# Side-chain replacements in a minibinder against a DUF507 protein

The target was a DUF507 family protein from Aquificota, possibly a single domain of it. Its site was mostly helical, mixing hydrophobic and charged side chains, with a few adjoining loops. The binder had 69 residues.

Target sequence: MMSRERMFYLAEKISDELKKSGIKIKDSRKLRSVIINTLTEEVRFFETLDREARDRISKMSKPVAEGSGEWLALYERYFEEAFRKRVRI

Starting binder: MRAIEALAESYFGPILRSAIDRDSPEDRDALRRILRVLRRYARDLSEEQIMYLALAIFIRVIRLAREEQ

In silico complex, binder last:
């Protein structure tokens, strides 16, 4: 799980880099806020998808070794299915 | 980057195509800079997660920049 401190660090670094780009942003606090809010929401979203995919594999009657080719194929499939279920149109 | 691109494209592709000028050098540079930071400082995330986060941030930043006009 990504820590709050790390999210603030990333938001600061991204904000600094974006100020060097041609993108015109007047309100630096609002820029930092948008970035940190996005990180918070999306990291939690990924953690939910990861947990759902792993749980689905763990509940299968046939055991599948984590890290195997079969496990990776199932994980990718179930992760994508979880993603599509939660993504708005 | 095949699976990563497919996932990001299915979610963000329509939004990007409808809302943002993809030929803008400034937009491409901004996205590249976001990716660079995430790849350097968020190495515990998968490339799929990094690409998704970068696009999520990029879209909201571009929207913010447009709203100031």
């Amino acid at each position: 799980m990504m820590s709050r401190e790390r999210m603030f660090y990333l938001a600061e670094k991204i904000s600094d880099e974006l100020k060097k780009s041609g993108i015109k942003i007047k309100d630096s606090r609002k820029l930092r806020s948008v970035i940190i809010n996005t990180l918070t929401e999306e990291v939690r979203f990924f953690e939910t998808l990861d947990r759902e995919a792993r749980d689905r594999i763990s509940k299968m009657s046939k055991p599948v070794a984590e890290g195997s080719g079969e496990w990776l194929a199932l994980y990718e499939r179930y992760f994508e299915e979880a993603f599509r279920k939660r993504v708005r149109i | 980057m095949r699976a990563i691109e497919a996932l990001a494209e299915s979610y963000f592709g329509p939004i990007l195509r409808s809302a943002i000028d993809r030929d803008s050098p400034e937009d491409r540079d901004a996205l590249r800079r976001i990716l660079r930071v995430l790849r350097r400082y968020a190495r515990d995330l998968s490339e799929e997660q990094i690409m998704y986060l970068a696009l999520a941030i990029f879209i909201r930043v571009i929207r913010l920049a447009r709203e100031e006009q």

All structures and binding effects here came from computation rather than measurement. Every replacement was made in the binder, building on the current lead, which at first was the starting sequence.

## Design 1: V37E, D44E

Val37 in helix 3 lay against target Lys13, Ile14 and Glu17, while loop residue Asp44 paired with target Arg6. Under these replacements, predicted binding was essentially unaffected. Glu44 kept the salt bridge and reached target Met2, perhaps offsetting repulsion between Glu37 and target Glu17.

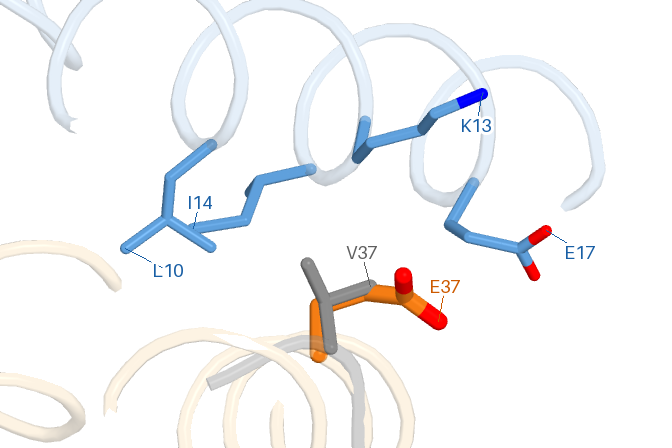
V37E beside target Lys13, Ile14 and Glu17, with the old side chain gray, the new one orange and target residues blue. In every panel, a dashed line is a polar contact in that particular model; the description keeps to bonds found in a majority of the models.

## Design 2: Y52I, L53F, A56T

In helix 4, Tyr52, Leu53 and Ala56 all touched target Glu42, the tyrosine also hydrogen-bonding to it. When the replacements were introduced, modelled binding held steady. Ile52 retained only target Phe46, but Phe53 added target Val43 and Thr56 added target Thr38, possibly compensating.

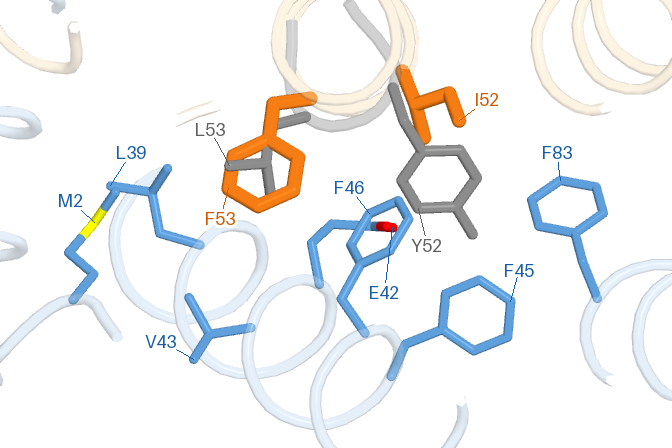
L53F and Y52I near target Glu42, Val43 and Phe46.

## Design 3: I57Y, E68H

Ile57 in helix 4 nestled among target Ile35, Thr38 and Leu39, and Glu68 hydrogen-bonded to the backbone of target Lys26 and Asp27. According to the prediction, this variant bound far worse than the current lead. No reliable bound arrangement emerged. A bulky tyrosine may have overfilled the space at position 57, although neither replacement was tested alone.

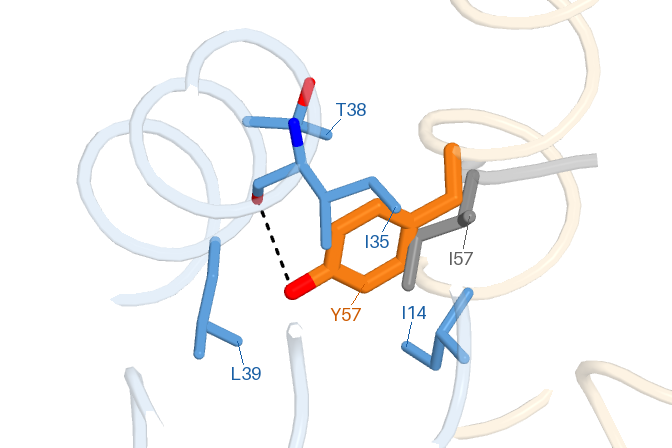
I57Y with target Ile35, Thr38 and Leu39.

## Design 4: Q49Y, R60H, L64E

Along helix 4, Gln49 touched target Phe46, Arg60 paired with target Glu41 and Glu42, and Leu64 met target Ile25, Lys30 and Leu31. The computed verdict was neutral. His60 lost both salt bridges and Glu64 most of its packing, but new backbone hydrogen bonds to target Lys24 and Lys26 may have balanced this.

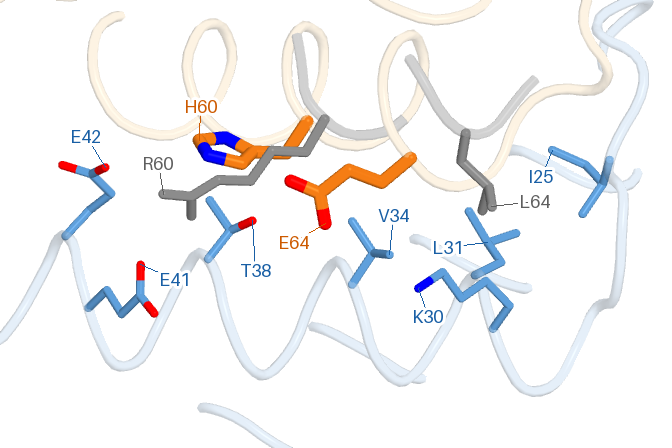
R60H and L64E near target Leu31, Thr38, Glu41 and Glu42.

## Design 5: D44Q, R60H, E68R

Asp44 and Arg60 supplied salt bridges, while Glu68 held the backbone of a target loop. The variant was predicted to be on par with the current lead. Gln44 and His60 only grazed the target and Arg68 made no lasting contact, suggesting that those polar links were dispensable.

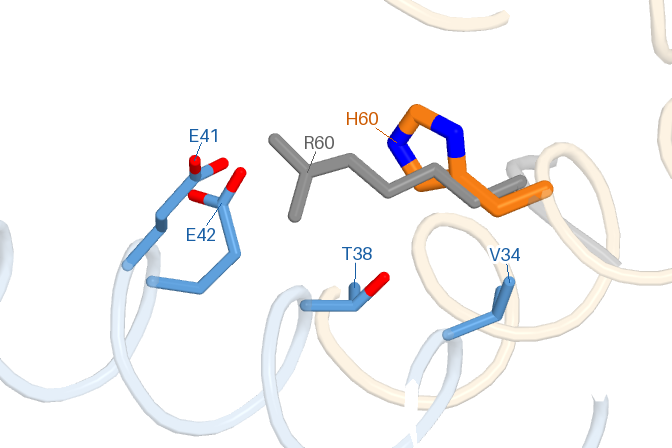
R60H beside target Thr38, Glu41 and Glu42.

## Design 6: S10A, I57T, F58L

Ser10 in helix 2 and Phe58 in helix 4 lacked stable target contacts, whereas Ile57 met target Ile35, Thr38 and Leu39. Modelled binding was probably indistinguishable from that of the current lead. Thr57 kept only target Ile35, and helix 1 gained contacts. Position 57 seemed to tolerate shrinking better than enlargement.

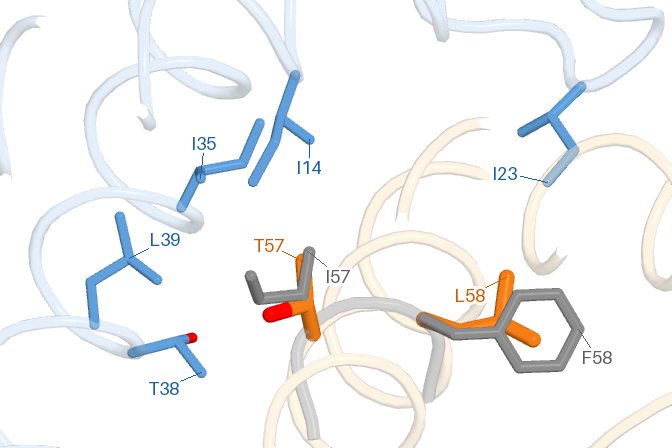
I57T and F58L with target Ile23, Ile35 and Leu39.

## Design 7: R43E, Y52F, A65G

Loop residue Arg43 and helix 4 residue Ala65 merely brushed the target; Tyr52 engaged target Glu42, Phe46 and Phe83. Under these replacements, the predicted interaction was little changed. Phe52 lost the hydrogen bond but kept both aromatic partners, implying that the hydroxyl was not essential.

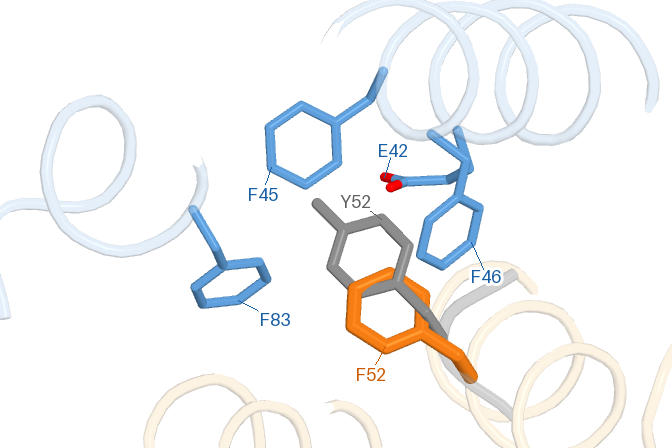
Y52F among target Glu42, Phe46 and Phe83.

## Design 8: E26F, A56N, R60K

Glu26 in helix 3 touched target Gly22, Ala56 touched target Glu42, and Arg60 bridged target Glu41 and Glu42. With the replacements in place, computed binding stayed level. Phe26 and Asn56 kept the same partners. Lys60 still paired with target Glu41, so retaining the charge may have limited the disturbance.

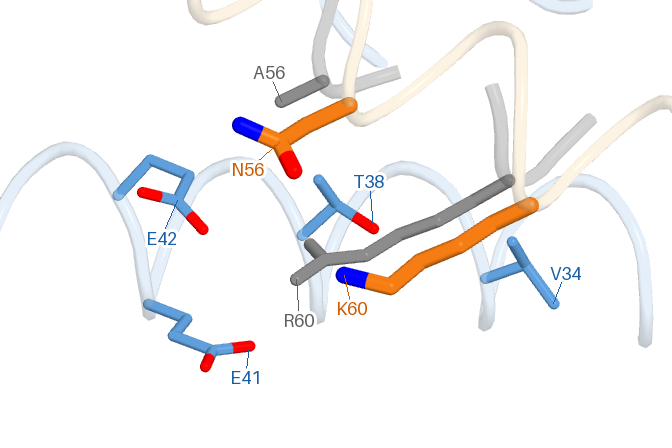
R60K and A56N near target Thr38, Glu41 and Glu42.

## Design 9: Y11F, D27N, A56L

Tyr11 in helix 2 rested on target Phe83 and Val87, Asp27 in helix 3 skimmed target Ile23, and Ala56 met target Glu42. The prediction placed this variant alongside the current lead. Phe11 exchanged target Phe83 for Ile89, Leu56 added target Thr38, and Arg60 lost one salt bridge, apparently an even trade.

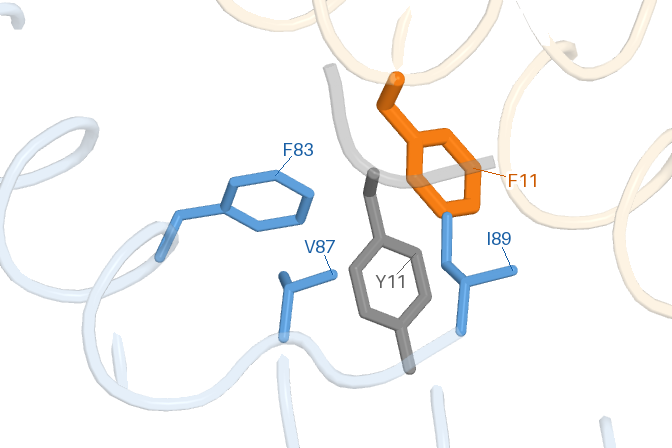
Y11F with target Phe83, Val87 and Ile89.

## Design 10: D29A, E48D, A56L

Asp29 in helix 3 lightly touched target Ser21, Glu48 in helix 4 had no regular partner, and Ala56 adjoined target Glu42. The predicted verdict was neutral. Ala29 settled against target Ser21. Leu56 again reached target Thr38 while Arg60 lost its bridge to target Glu42, perhaps cancelling the extra packing.

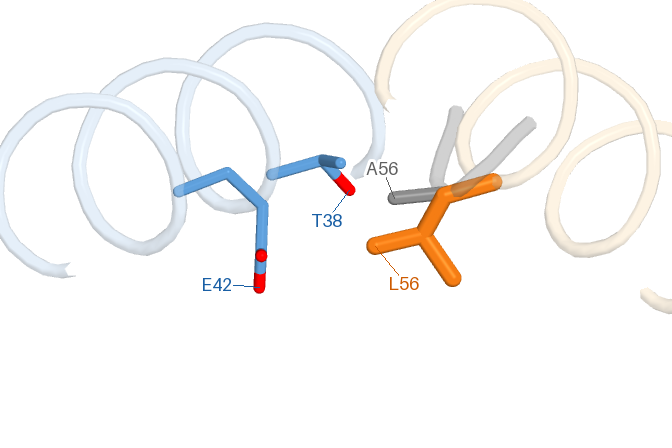
A56L beside target Thr38 and Glu42.

## Design 11: Y41E, L45Y

Tyr41 in helix 3 lay against target Tyr9 and Lys13, with its backbone hydrogen-bonded to target Arg6. Leu45, in the following loop, touched target Met2. The variant was predicted to be a better binder and became the current lead.

Binder Glu41 preserved the backbone bond and contacted target Tyr9 and Leu10, while Tyr45 spanned target Met2 and Phe46. The larger ring plausibly covered more hydrophobic surface, and glutamate may have suited the basic surroundings, but their contributions could not be separated.

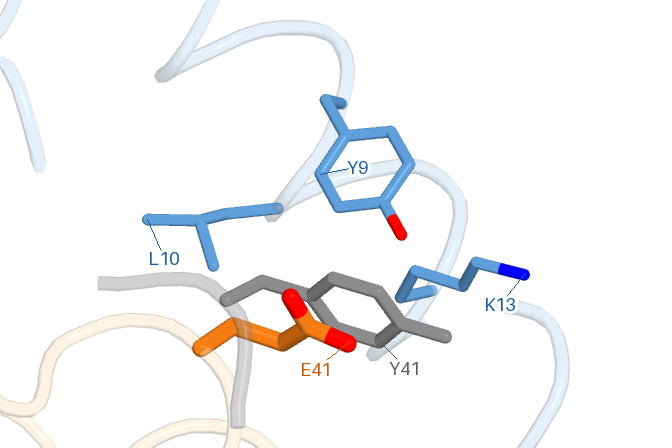
Y41E near target Tyr9, Leu10 and Lys13.

## Design 12: E26L, R33I, E68G

Arg33 in helix 3 formed a salt bridge with target Glu17 and touched target Lys20 and Ser21. Glu26 met target Gly22, and Glu68 held the target backbone. Predicted binding was looser than for the current lead.

Ile33 contacted target Glu17 and Leu18 but offered no charge, and Gly68 lost contact. Because other replacements at positions 26 and 68 had been tolerated, losing Arg33 was the likeliest cause, though flexible glycine could also have frayed the end of helix 4.

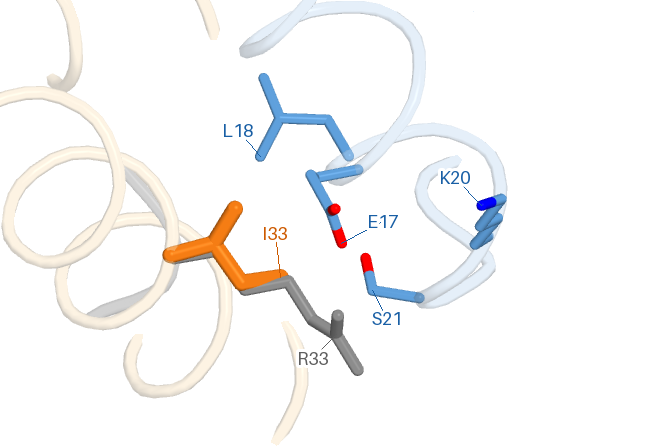
R33I with target Glu17, Leu18, Lys20 and Ser21.

## Design 13: Q49E, A56K

Gln49 rested on target Phe46, while Ala56 now scarcely reached target Thr38 and Glu42. Under this pair, modelled binding was about the same. Glu49 kept its partner, and Lys56 bonded to target Glu42 and the backbone of target Arg88. Arg60 lost its own bridge to that glutamate, so the two cations may have competed.

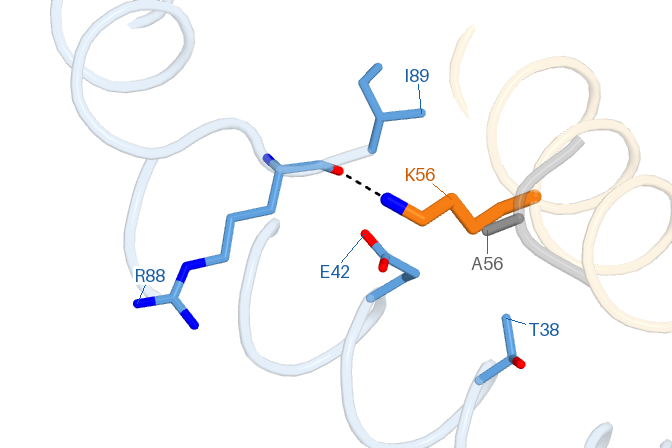
A56K near target Glu42 and Arg88.

## Design 14: F12A, E26D, I34V

Phe12 in helix 2 touched target Ile89; in helix 3, Glu26 met target Gly22 and Ile34 met target Ile14 and Leu18. When all three were shortened, predicted binding held steady. Only Ala12 lost its partner, suggesting that this contact was peripheral and that valine still supplied enough hydrophobic surface at position 34.

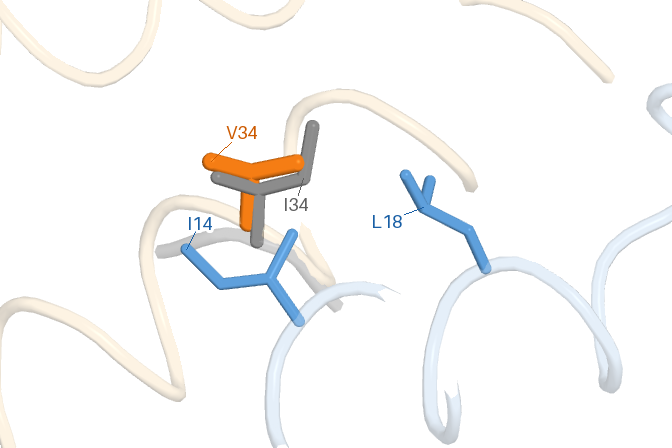
I34V beside target Ile14 and Leu18.

## Design 15: E26I, E41Q, Y52H

Binder Glu26 touched target Gly22, binder Glu41 touched target Tyr9 and Leu10, and Tyr52 sat among target phenylalanines. By the prediction, this variant bound much like the current lead. Gln41 kept the same contacts, hinting that charge mattered little there. His52 touched less surface but still hydrogen-bonded to target Glu42, and Ile26 added target Ile23.

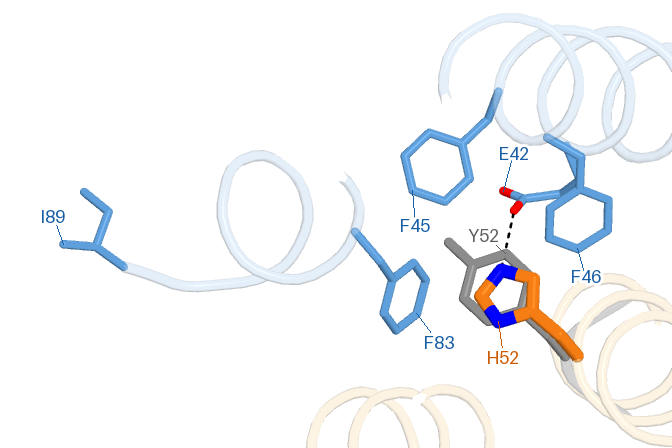
Y52H with target Glu42, Phe45, Phe46 and Phe83.

## Design 16: A30Q, A56K, A65E

Ala30 in helix 3 touched target Ile23. Ala56 grazed target Thr38 and Glu42, and Ala65 the target loop from Ile23 to Ile25. The computed verdict was favorable, and this design became the current lead.

Gln30 met target Leu18 and hydrogen-bonded to target Ser21, while Glu65 bonded to the backbone of target Lys24. Lys56 again engaged target Glu42 and Arg88, this time with Arg60 keeping its bridge. The longer side chains probably reached polar groups that alanine could not. Since A56K had brought no predicted gain alongside Q49E, it could not take sole credit.

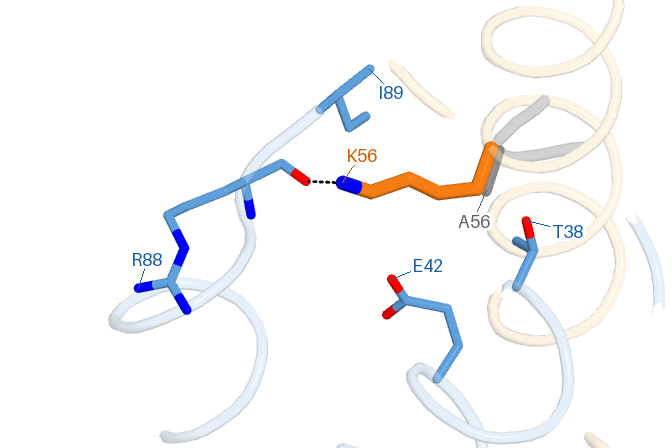
A56K with target Thr38, Glu42, Arg88 and Ile89.

## Design 17: Q49E, L53M

Gln49 and Leu53 both lay against target Phe46, and Leu53 also touched target Glu42. The variant was expected to bind about as well as the current lead. Both new side chains stayed on the phenylalanine, which may have sufficed, and Tyr52 moved its hydrogen bond to the backbone of target Arg88.

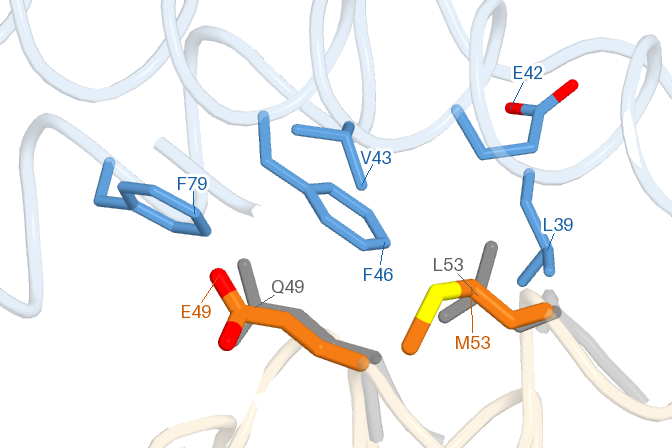
L53M and Q49E near target Glu42 and Phe46.

## Design 18: S10E, L53M

Ser10 had no consistent partner, while Leu53 adjoined target Glu42 and Phe46. Computed binding was hard to distinguish from that of the current lead. Glu10 remained unengaged and Met53 kept target Phe46, so methionine appeared an adequate hydrophobic substitute.

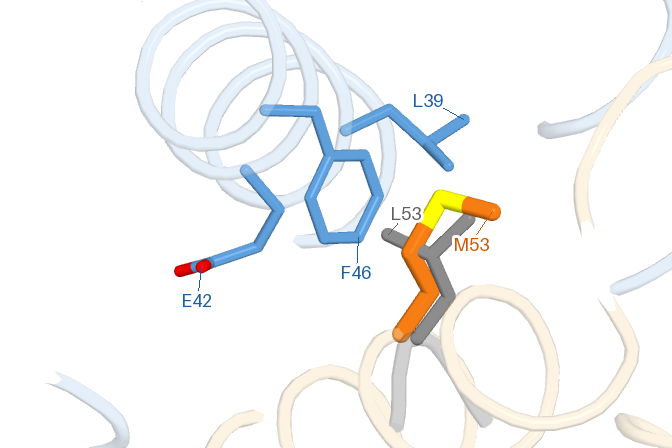
L53M with target Leu39, Glu42 and Phe46.

## Design 19: Y52A, L53M

Tyr52 hydrogen-bonded to target Glu42 and contacted target Phe45, Phe46, Phe83, Val87 and Ile89; Leu53 shared target Glu42 and Phe46. Under these replacements, the interaction was predicted to be disfavored, and the current lead stayed. Ala52 reached only target Phe46. As L53M had twice been tolerated, removing the ring from this hydrophobic cluster was the probable cause.

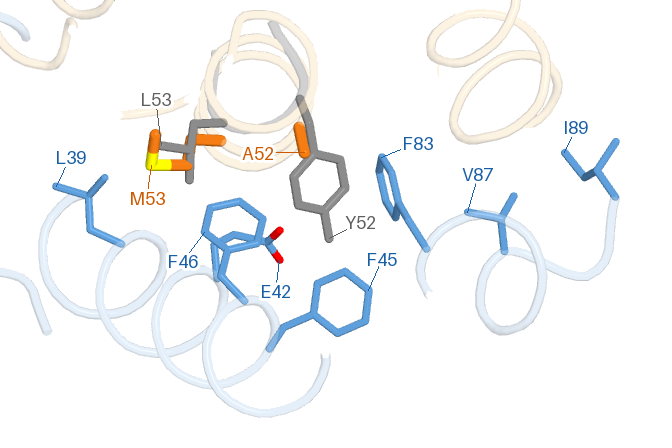
Y52A and L53M among target Glu42, Phe45, Phe46 and Phe83.

## The final design

Design 16 was the best overall, carrying A30Q, Y41E, L45Y, A56K and A65E. It was predicted to bind far better than the start, with a confidently modelled interface.

Final binder: MRAIEALAESYFGPILRSAIDRDSPEDRDQLRRILRVLRREARDYSEEQIMYLALKIFIRVIRLEREEQ

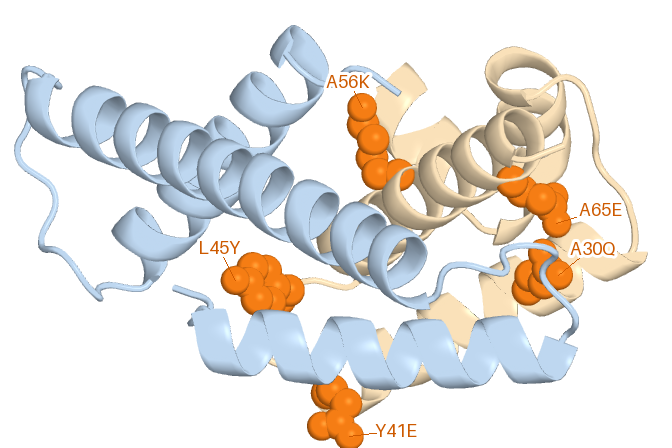
The final complex, with the target pale blue, the binder pale orange and side chains that differ from the start as orange spheres.

## What this target wanted from a binder

The predictions favored a hydrophobic face on helices 3 and 4. Binder Ile34, Val37, Leu38, Ile57 and Val61 covered the aliphatic surface around target Ile14, Leu18 and Ile35, while binder Tyr45, Tyr52 and Leu53 gathered around target Phe46. Position 52 appeared to need bulk, since phenylalanine, histidine and isoleucine were tolerated in combinations. Position 57 seemed to suit a compact, branched side chain.

Around this face, the predictions favored long polar side chains with partners in reach: Arg33 for target Glu17 and, as a group, Gln30, Lys56 and Glu65 for target Ser21, Glu42 and the Lys24 backbone. The salt bridges of binder Asp44 and Arg60 looked more expendable. The changes to avoid, each inferred from combined replacements, were a large aromatic at position 57, alanine at position 52 and loss of the positive charge at position 33.